The surface this nanobody covered on its target, a metallopeptidase family protein from an Acidobacteriota bacterium, ran from a helical region near the N-terminus, through a loop and onto a beta strand. It mixed acidic side chains with small hydrophobic ones and exposed backbone.

Target sequence: MRPREFEQLVEQALAELPDRFKSLIDNVAVVVEQEPDEEELLGLLRSEPPLPSQIVIYRGPILRIARNRRDAVRQIRETVIHELGHYFGLDDEGMAY

Starting nanobody: EVQLVESGGGLVQAGGFLRLSCELRGSTLSNYAMAWFRQAPGKEREFVAGMGWIAYYAEFVKGRFTISRDNAKSTVYLQMSSLKPEDTAIYFCARREHKSGEVTEENADYWGRGTQVTVSS

Computed backbone of the complex, before any changes:
Amino acid sequence: MRPREFEQLVEQALAELPDRFKSLIDNVAVVVEQEPDEEELLGLLRSEPPLPSQIVIYRGPILRIARNRRDAVRQIRETVIHELGHYFGLDDEGMAY
Amino acid sequence: EVQLVESGGGLVQAGGFLRLSCELRGSTLSNYAMAWFRQAPGKEREFVAGMGWIAYYAEFVKGRFTISRDNAKSTVYLQMSSLKPEDTAIYFCARREHKSGEVTEENADYWGRGTQVTVSS
């Protein structure tokens, strides 16, 4: 899967979030990177003050575990929701929809 | 009515930092993709960074610039670091309807007047 195609899947996953999650992500930049530095991470909350926090979605790790295109969208959505939980200090129950 | 107003440009030495701001007046940032373009003298205007659902960057900025936004202030930022003389240009803010996909010269519906960035050696 080409990098541009993966970005489109990330956009699809974000656009399909319930409205309350979309509101939480409004000011948080989501970036796509190819590979994590050291661990096989699906995503990461990056915070480098004074720079704004970012949710990073890793293409390589996600594509290595995804069974198909639809599963990739699901993995991306779940990864974004998970990292939003870290950003706002919520657990999975607080992020339920 | 709808306006994009850039600010934050100036003269800076190589290796320096600047933060550009683009205020969207007459609308909220929600539902729009926003981008920064630049144009050096005698050159075509080129994409720098954009943000809709995701943030994306031109290859030449690679880790040196960060786009961000503050919806409460209807403002998009470009944090620039490790500036080079080659970054000298007028920087323009652009808006595109819909948050999916890249902002291009052809699909942007509003442009700001630009802010000058000059990087001396």

Residues are numbered straight along each chain, without an antibody numbering scheme. All structures and outcomes here were computed, and none was tested by experiment. Each mutant was built from and compared with the parent sequence, meaning the best design up to that point.

## Mutant 1: I54T

The binder's I54, in CDR2, packed against target E7, V10 and E11 on the helix and V30 on the strand. Swapping it for threonine made predicted binding deteriorate sharply, and the model could no longer place the binder reliably. Threonine keeps isoleucine's branched shape but is shorter and carries a hydroxyl, likely a poor match for two valines.

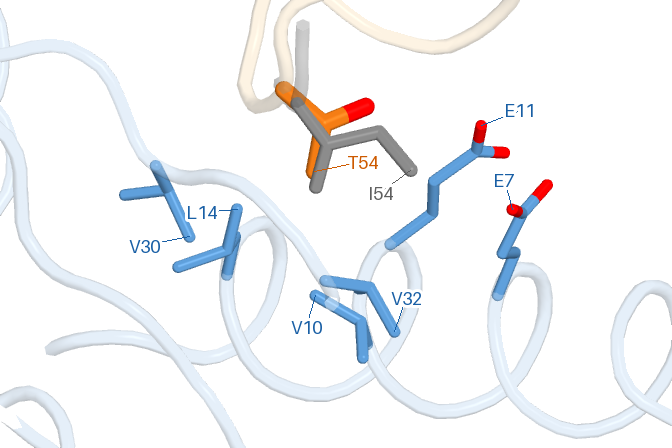
I54T, with the old side chain in gray, the new one in orange, and target E7, V10, E11, L14, V30 and V32 in blue. These views use one predicted model apiece and draw its polar contacts as dashes; the description keeps to bonds found in a majority of the models.

## Mutant 2: I54F

Next, the isoleucine lying between the target's helix and strand became phenylalanine. I54F probably impaired binding severely, and no convincing complex emerged. Hydrophobicity alone was apparently not enough, as a broad, flat ring may not fit where a compact branched chain did.

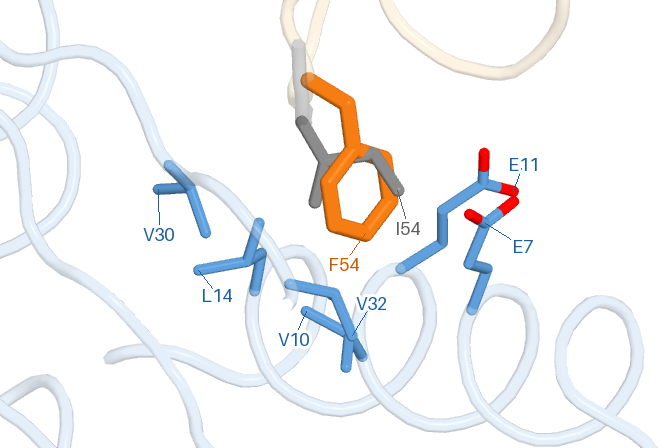
I54F beside target E7, V10, E11, L14, V30 and V32.

## Mutant 3: E102R

The binder's E102, in CDR3, formed a salt bridge with target R4 while sitting near the like charge of target E7. For this binder, E102R was predicted to help binding, and it became part of the parent sequence.

The arginine reversed the arrangement, pairing with E7 and lying close to R4, while the binder's W53 gained a contact with target I25. Either charge brought an attraction and a repulsion, so the gain may have come from better pairing geometry, or from a positive charge suiting a helix face that also carries E11.

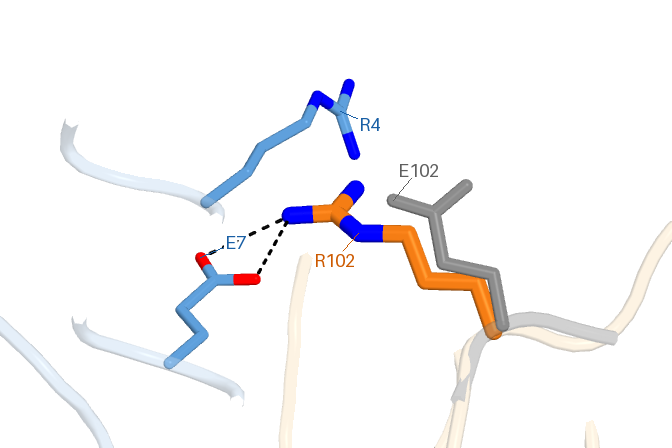
E102R with target R4 and E7.

## Mutant 4: S100A

In CDR3, the binder's S100 only grazed target E11. With S100A, predicted binding stayed about level, and the parent was kept. Alanine did pack against E11, but a lone methyl group presumably buried too little surface to matter.

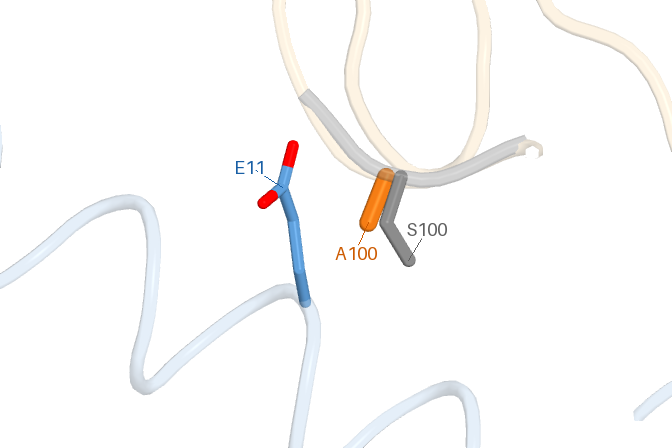
S100A next to target E11.

## Mutant 5: I54G

This swap removed the binder side chain that rested on target E7, V10, E11 and V30. I54G probably weakened binding greatly, and the binder's position became uncertain. Glycine offers nothing to cover the valines, and it may also have loosened CDR2.

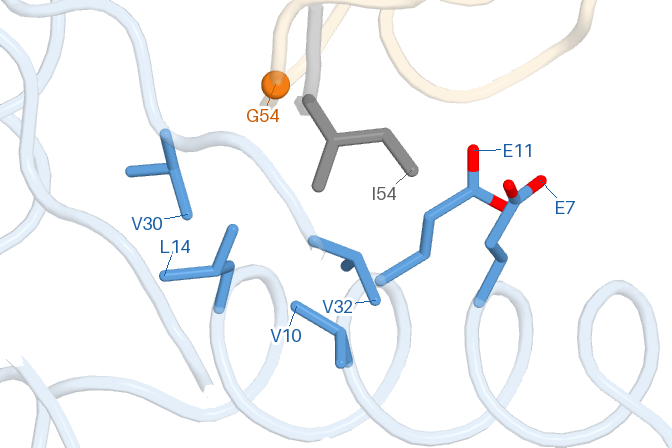
I54G laid onto the parent's pose, with target E7, V10, E11, V30 and their neighbors.

## Mutant 6: G101P

The binder's G101, in CDR3, hydrogen-bonded to target E11 through its backbone. Proline here was predicted to hinder binding badly, and it left no trustworthy model of the complex. Proline lacks a backbone NH, restricts the chain's shape and adds bulk, any of which could have spoiled a close approach to E11.

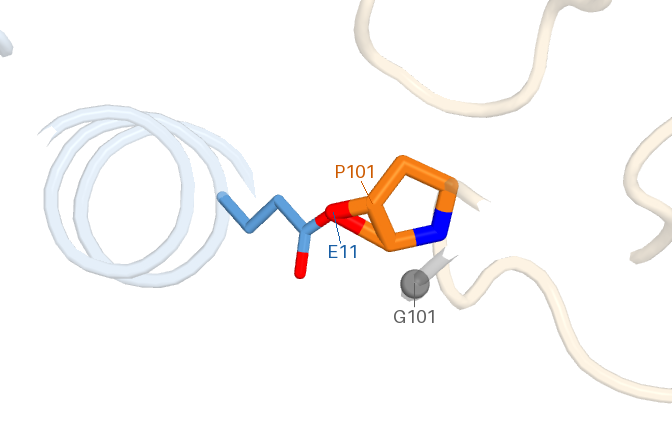
G101P next to target E11.

## Mutant 7: A55L

The binder's A55, in CDR2, made a backbone-to-backbone hydrogen bond with target V30, the kind that joins neighboring strands. With A55L, computed binding fell below the parent's, so alanine stayed.

Leucine kept that bond and packed on target A29 and V31, and the binder's R69 gained a salt bridge to target D26. However, the binder lost M51's contact with A29, W53's with I25 and an N71 hydrogen bond to D26. Leucine may have won its contacts at its neighbors' expense.

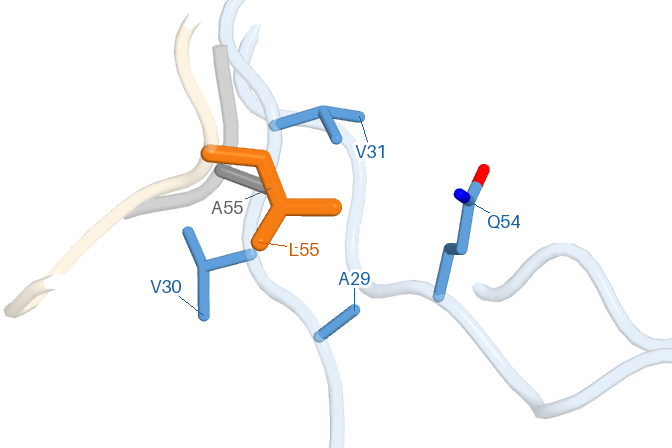
A55L with target A29, V30, V31 and Q54.

## Mutant 8: S30P/Y57N

The binder's S30, in CDR1, brushed target D26, and its Y57, in CDR2, brushed target V31 and Q54. S30P/Y57N probably made little difference to binding and was not carried forward. Proline still only skimmed D26, asparagine found no lasting partner, and the binder's N71 lost a hydrogen bond to D26. Both swapped positions seemed peripheral.

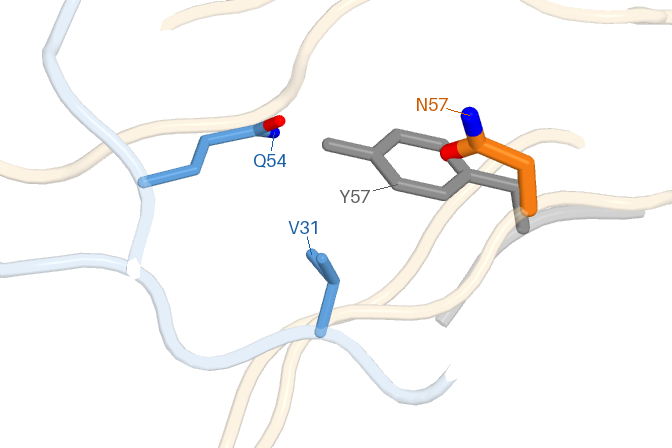
The Y57N swap with target V31 and Q54.

## Mutant 9: I54N

Asparagine took the place of the binder's isoleucine against target E7, V10, E11 and V30. For this binder, I54N was predicted to hurt binding heavily, with no dependable placement on the target. An amide is costly to bury without hydrogen-bond partners, and valine side chains supply none.

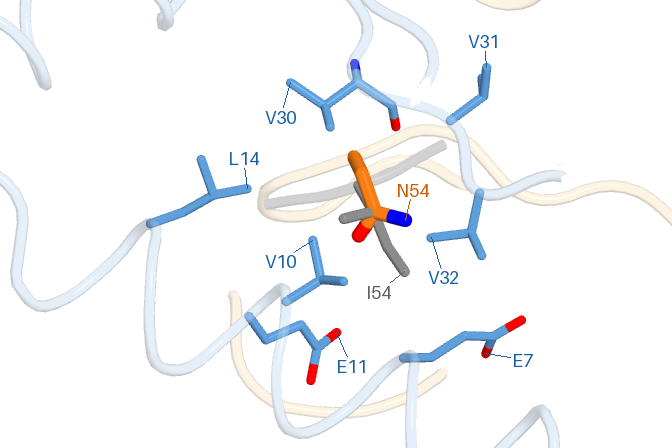
I54N laid onto the parent's pose, with target E7, V10, E11, V30 and their neighbors.

## Mutant 10: R102P

The binder's R102 paired with target E7, close to target R4. Under R102P, predicted binding dropped steeply, and the model did not settle on a credible complex. Proline removed the charge and may also have distorted the loop right beside the binder's G101.

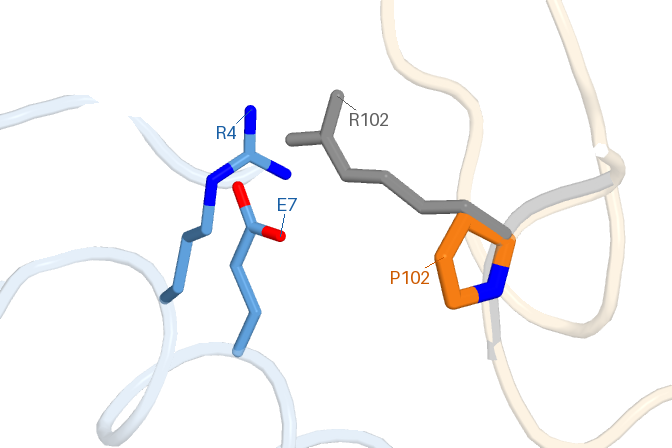
R102P laid onto the parent's pose, with target R4 and E7.

## Mutant 11: R102Q

The same arginine, salt-bridged to target E7, was swapped for glutamine. R102Q probably impaired binding, and the parent stood. Glutamine held no consistent contact with the target, and the binder's W53 lost its touch on target I25. Since glutamine is long, polar and easy on the backbone, the missing charge was the likeliest cause.

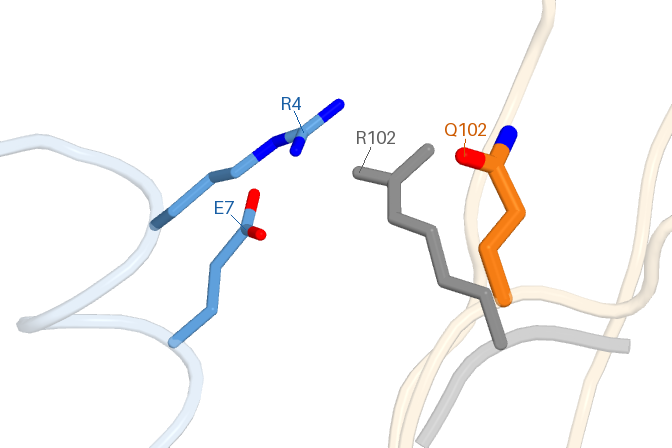
R102Q with target R4 and E7.

## Mutant 12: H98T/S100F

Both swaps lay in CDR3, where the binder's H98 had no stable target contact and S100 just reached target E11. Together they were predicted to help binding, and both joined E102R in the parent sequence.

T98 also stayed clear of the target, whereas F100 packed on target E11 and A15. The binder's I54 gave up its contact with E11. A ring can cover more helix surface than serine or alanine, which is a plausible explanation, but threonine might have shaped the loop. Neither swap was tried alone, so the credit belongs to the pair.

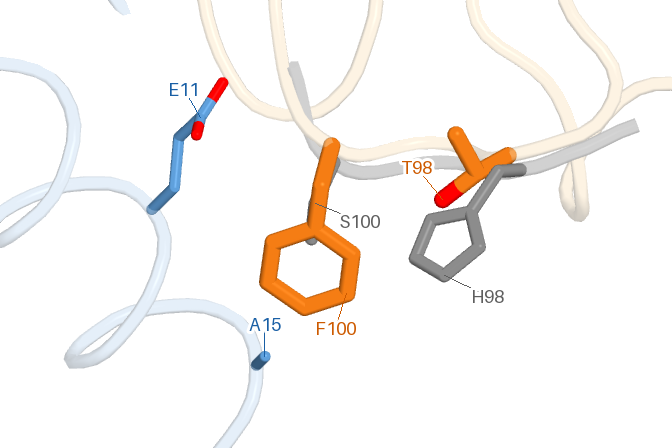
H98T/S100F with target E11 and A15.

## Mutant 13: G101F

The binder's G101, now following F100, still bonded to target E11 through its backbone. With G101F, predicted binding deteriorated drastically, and no reliable arrangement was found. Phenylalanine retains the backbone NH that proline lacks, so the two results together suggested a shortage of room or a loop shape that favors glycine.

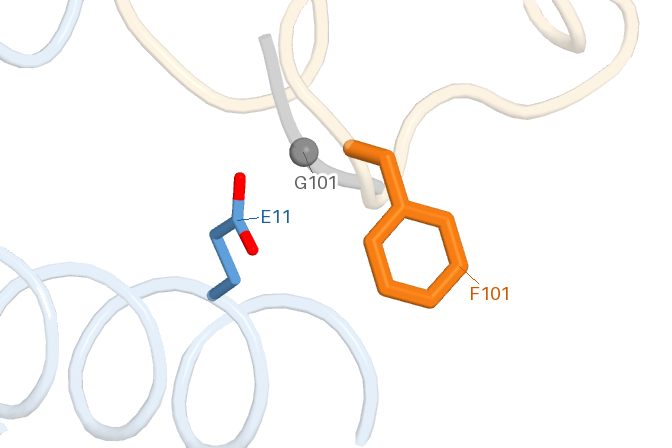
G101F laid onto the parent's pose, with target E11.

## Mutant 14: I54L/R102S

In the parent, the binder's I54 packed on target E7, V10 and V30, and R102 paired with E7. I54L/R102S probably impaired binding severely.

Leucine touched the same residues plus target E11, while serine made no sustained contact. The binder's W53 gained a backbone hydrogen bond with V30 but left E11 and A15, and F100 also left E11. Its Y56 packed on E7 and hydrogen-bonded to E11. These new contacts apparently did not make up for the lost salt bridge and aromatic packing, though the blame could not be divided between the swaps.

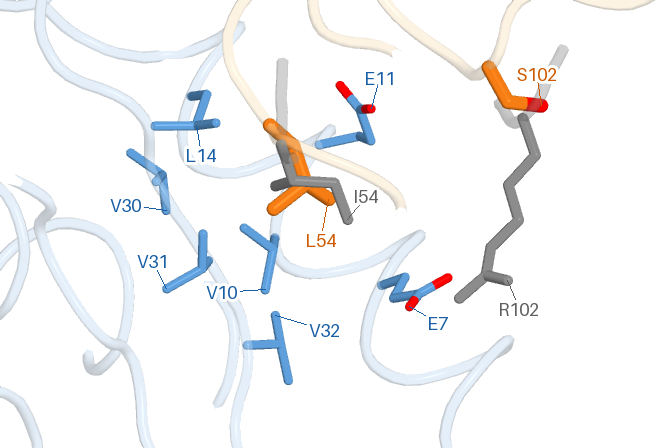
I54L/R102S with target E7, V10, E11, V30 and their neighbors.

## Mutant 15: Y57W

The binder's Y57 made only glancing contact with target V31 and Q54. For this binder, Y57W was roughly neutral in predicted binding and was not adopted. Tryptophan packed on V31, the binder's R69 hydrogen-bonded to the backbone of target D26, and its K99 formed a salt bridge with D26. The contacts did not explain why these additions brought no gain.

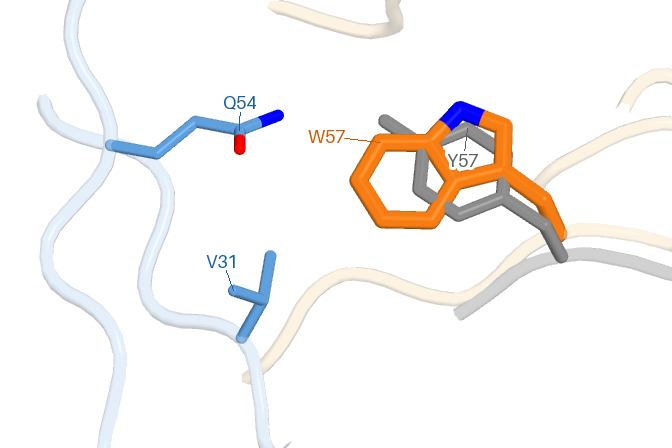
Y57W with target V31 and Q54.

## Mutant 16: I54L/K99L

These swaps replaced the binder's I54, seated on target E7, V10 and V30, and its K99, a CDR3 residue in faint contact with target E11. Computed binding fell far below the parent's.

L54 kept the old contacts and added target E11 and V31, while L99 had no persistent partner, so the contacts gave no clear reason for the fall. Leucine at 54 had now appeared in two poorly rated mutants, which cast suspicion on its shape. Still, each had also lost a positive charge near the acidic helix.

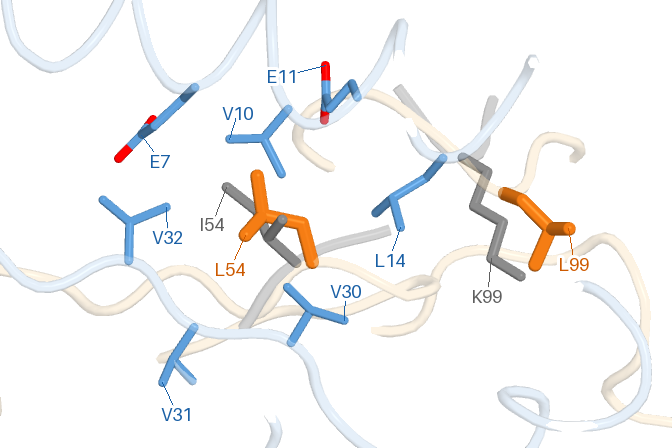
I54L/K99L with target E7, V10, E11, V30, V31 and their neighbors.

## Mutant 17: A55W

Tryptophan replaced the binder's A55, whose backbone bonded to that of target V30. A55W probably left binding about where it was, and alanine was retained.

The backbone bond survived, and the ring packed on target N27, V28, A29 and P52 as the binder shifted. The binder gained contacts from I54 to E11, T66 to L51 and R69 to N27, but lost packing of M51 on A29, S68 on P52 and N71 on D26. The trade seemed to cancel out, and it suggested that size alone had not been leucine's problem here.

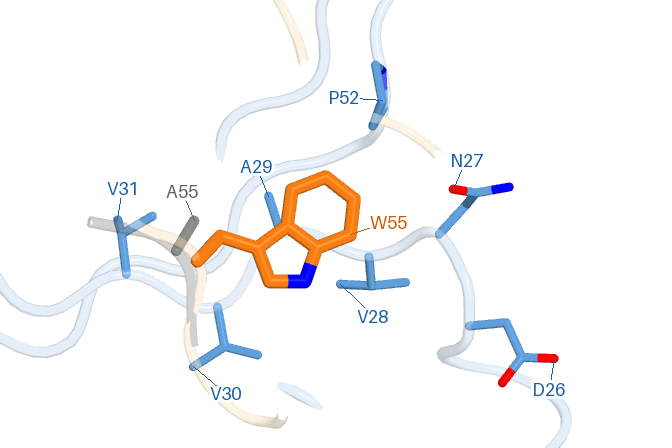
A55W with target D26, N27, V28, A29, V30, V31 and P52.

## Mutant 18: S30H

The binder's S30 lay just within reach of target D26. S30H was predicted to neither help nor hinder binding appreciably, so the parent stayed. Histidine formed a hydrogen bond with D26, but such a bond at the rim of an interface may do little more than replace one with water.

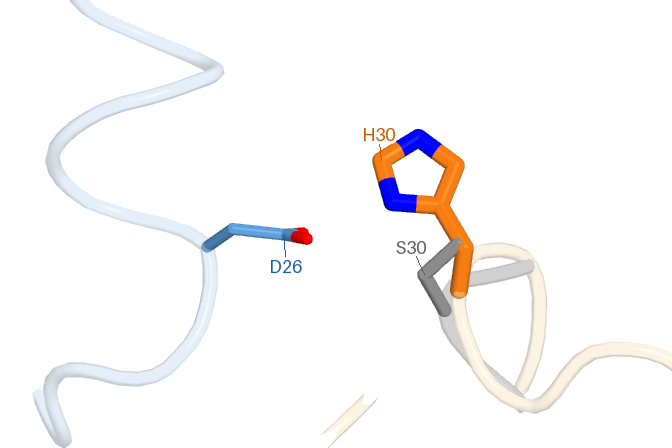
S30H next to target D26.

## What this target wants from a binder

The best design carried H98T/S100F/E102R, all in CDR3. Its predicted binding was far better than the starting nanobody's, although confidence in the modelled interface was only moderate.

Final sequence: EVQLVESGGGLVQAGGFLRLSCELRGSTLSNYAMAWFRQAPGKEREFVAGMGWIAYYAEFVKGRFTISRDNAKSTVYLQMSSLKPEDTAIYFCARRETKFGRVTEENADYWGRGTQVTVSS

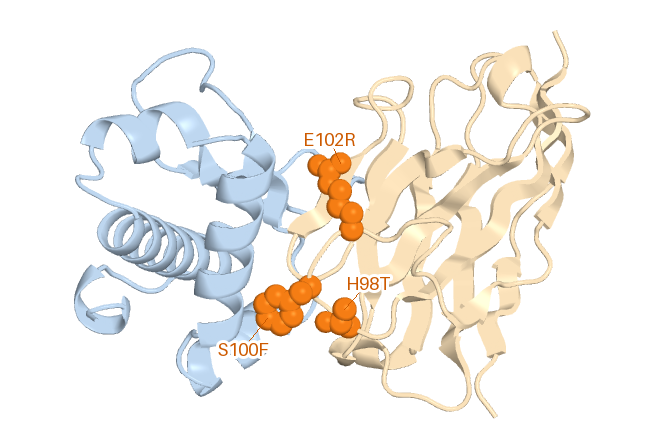
The final complex, with the target in pale blue, the binder in pale orange and the side chains that differ from the start as orange spheres.

The predictions favored a CDR2 that bridged the target's helix and strand, with isoleucine at binder position 54 against target E7, V10 and V30. On either side, the binder's W53 covered target E11, L14, A15 and K22, and the backbone of A55 paired with V30. The binder's M51 rested on target A29, while in the framework N71 bonded to target D26 and N27, and T66 and S68 met target P52. W53, M51 and these framework residues were never swapped, so their importance remained untested.

Along the helix, the predictions favored glycine at binder position 101 for a backbone bond to E11, and arginine at 102 to pair with E7. They also favored phenylalanine at 100, over E11 and A15, in company with threonine at 98.

The swaps they disfavored were smaller, polar or aromatic residues at binder position 54, proline or a bulky ring at 101, an uncharged residue at 102 and leucine at 55. Leucine at 54 was suspect but never isolated. Extra contacts from positions 30, 55 and 57 brought no predicted gain, so the models favored preserving the close fit of isoleucine and glycine and matching the helix's chemistry with the CDR3 residues around them.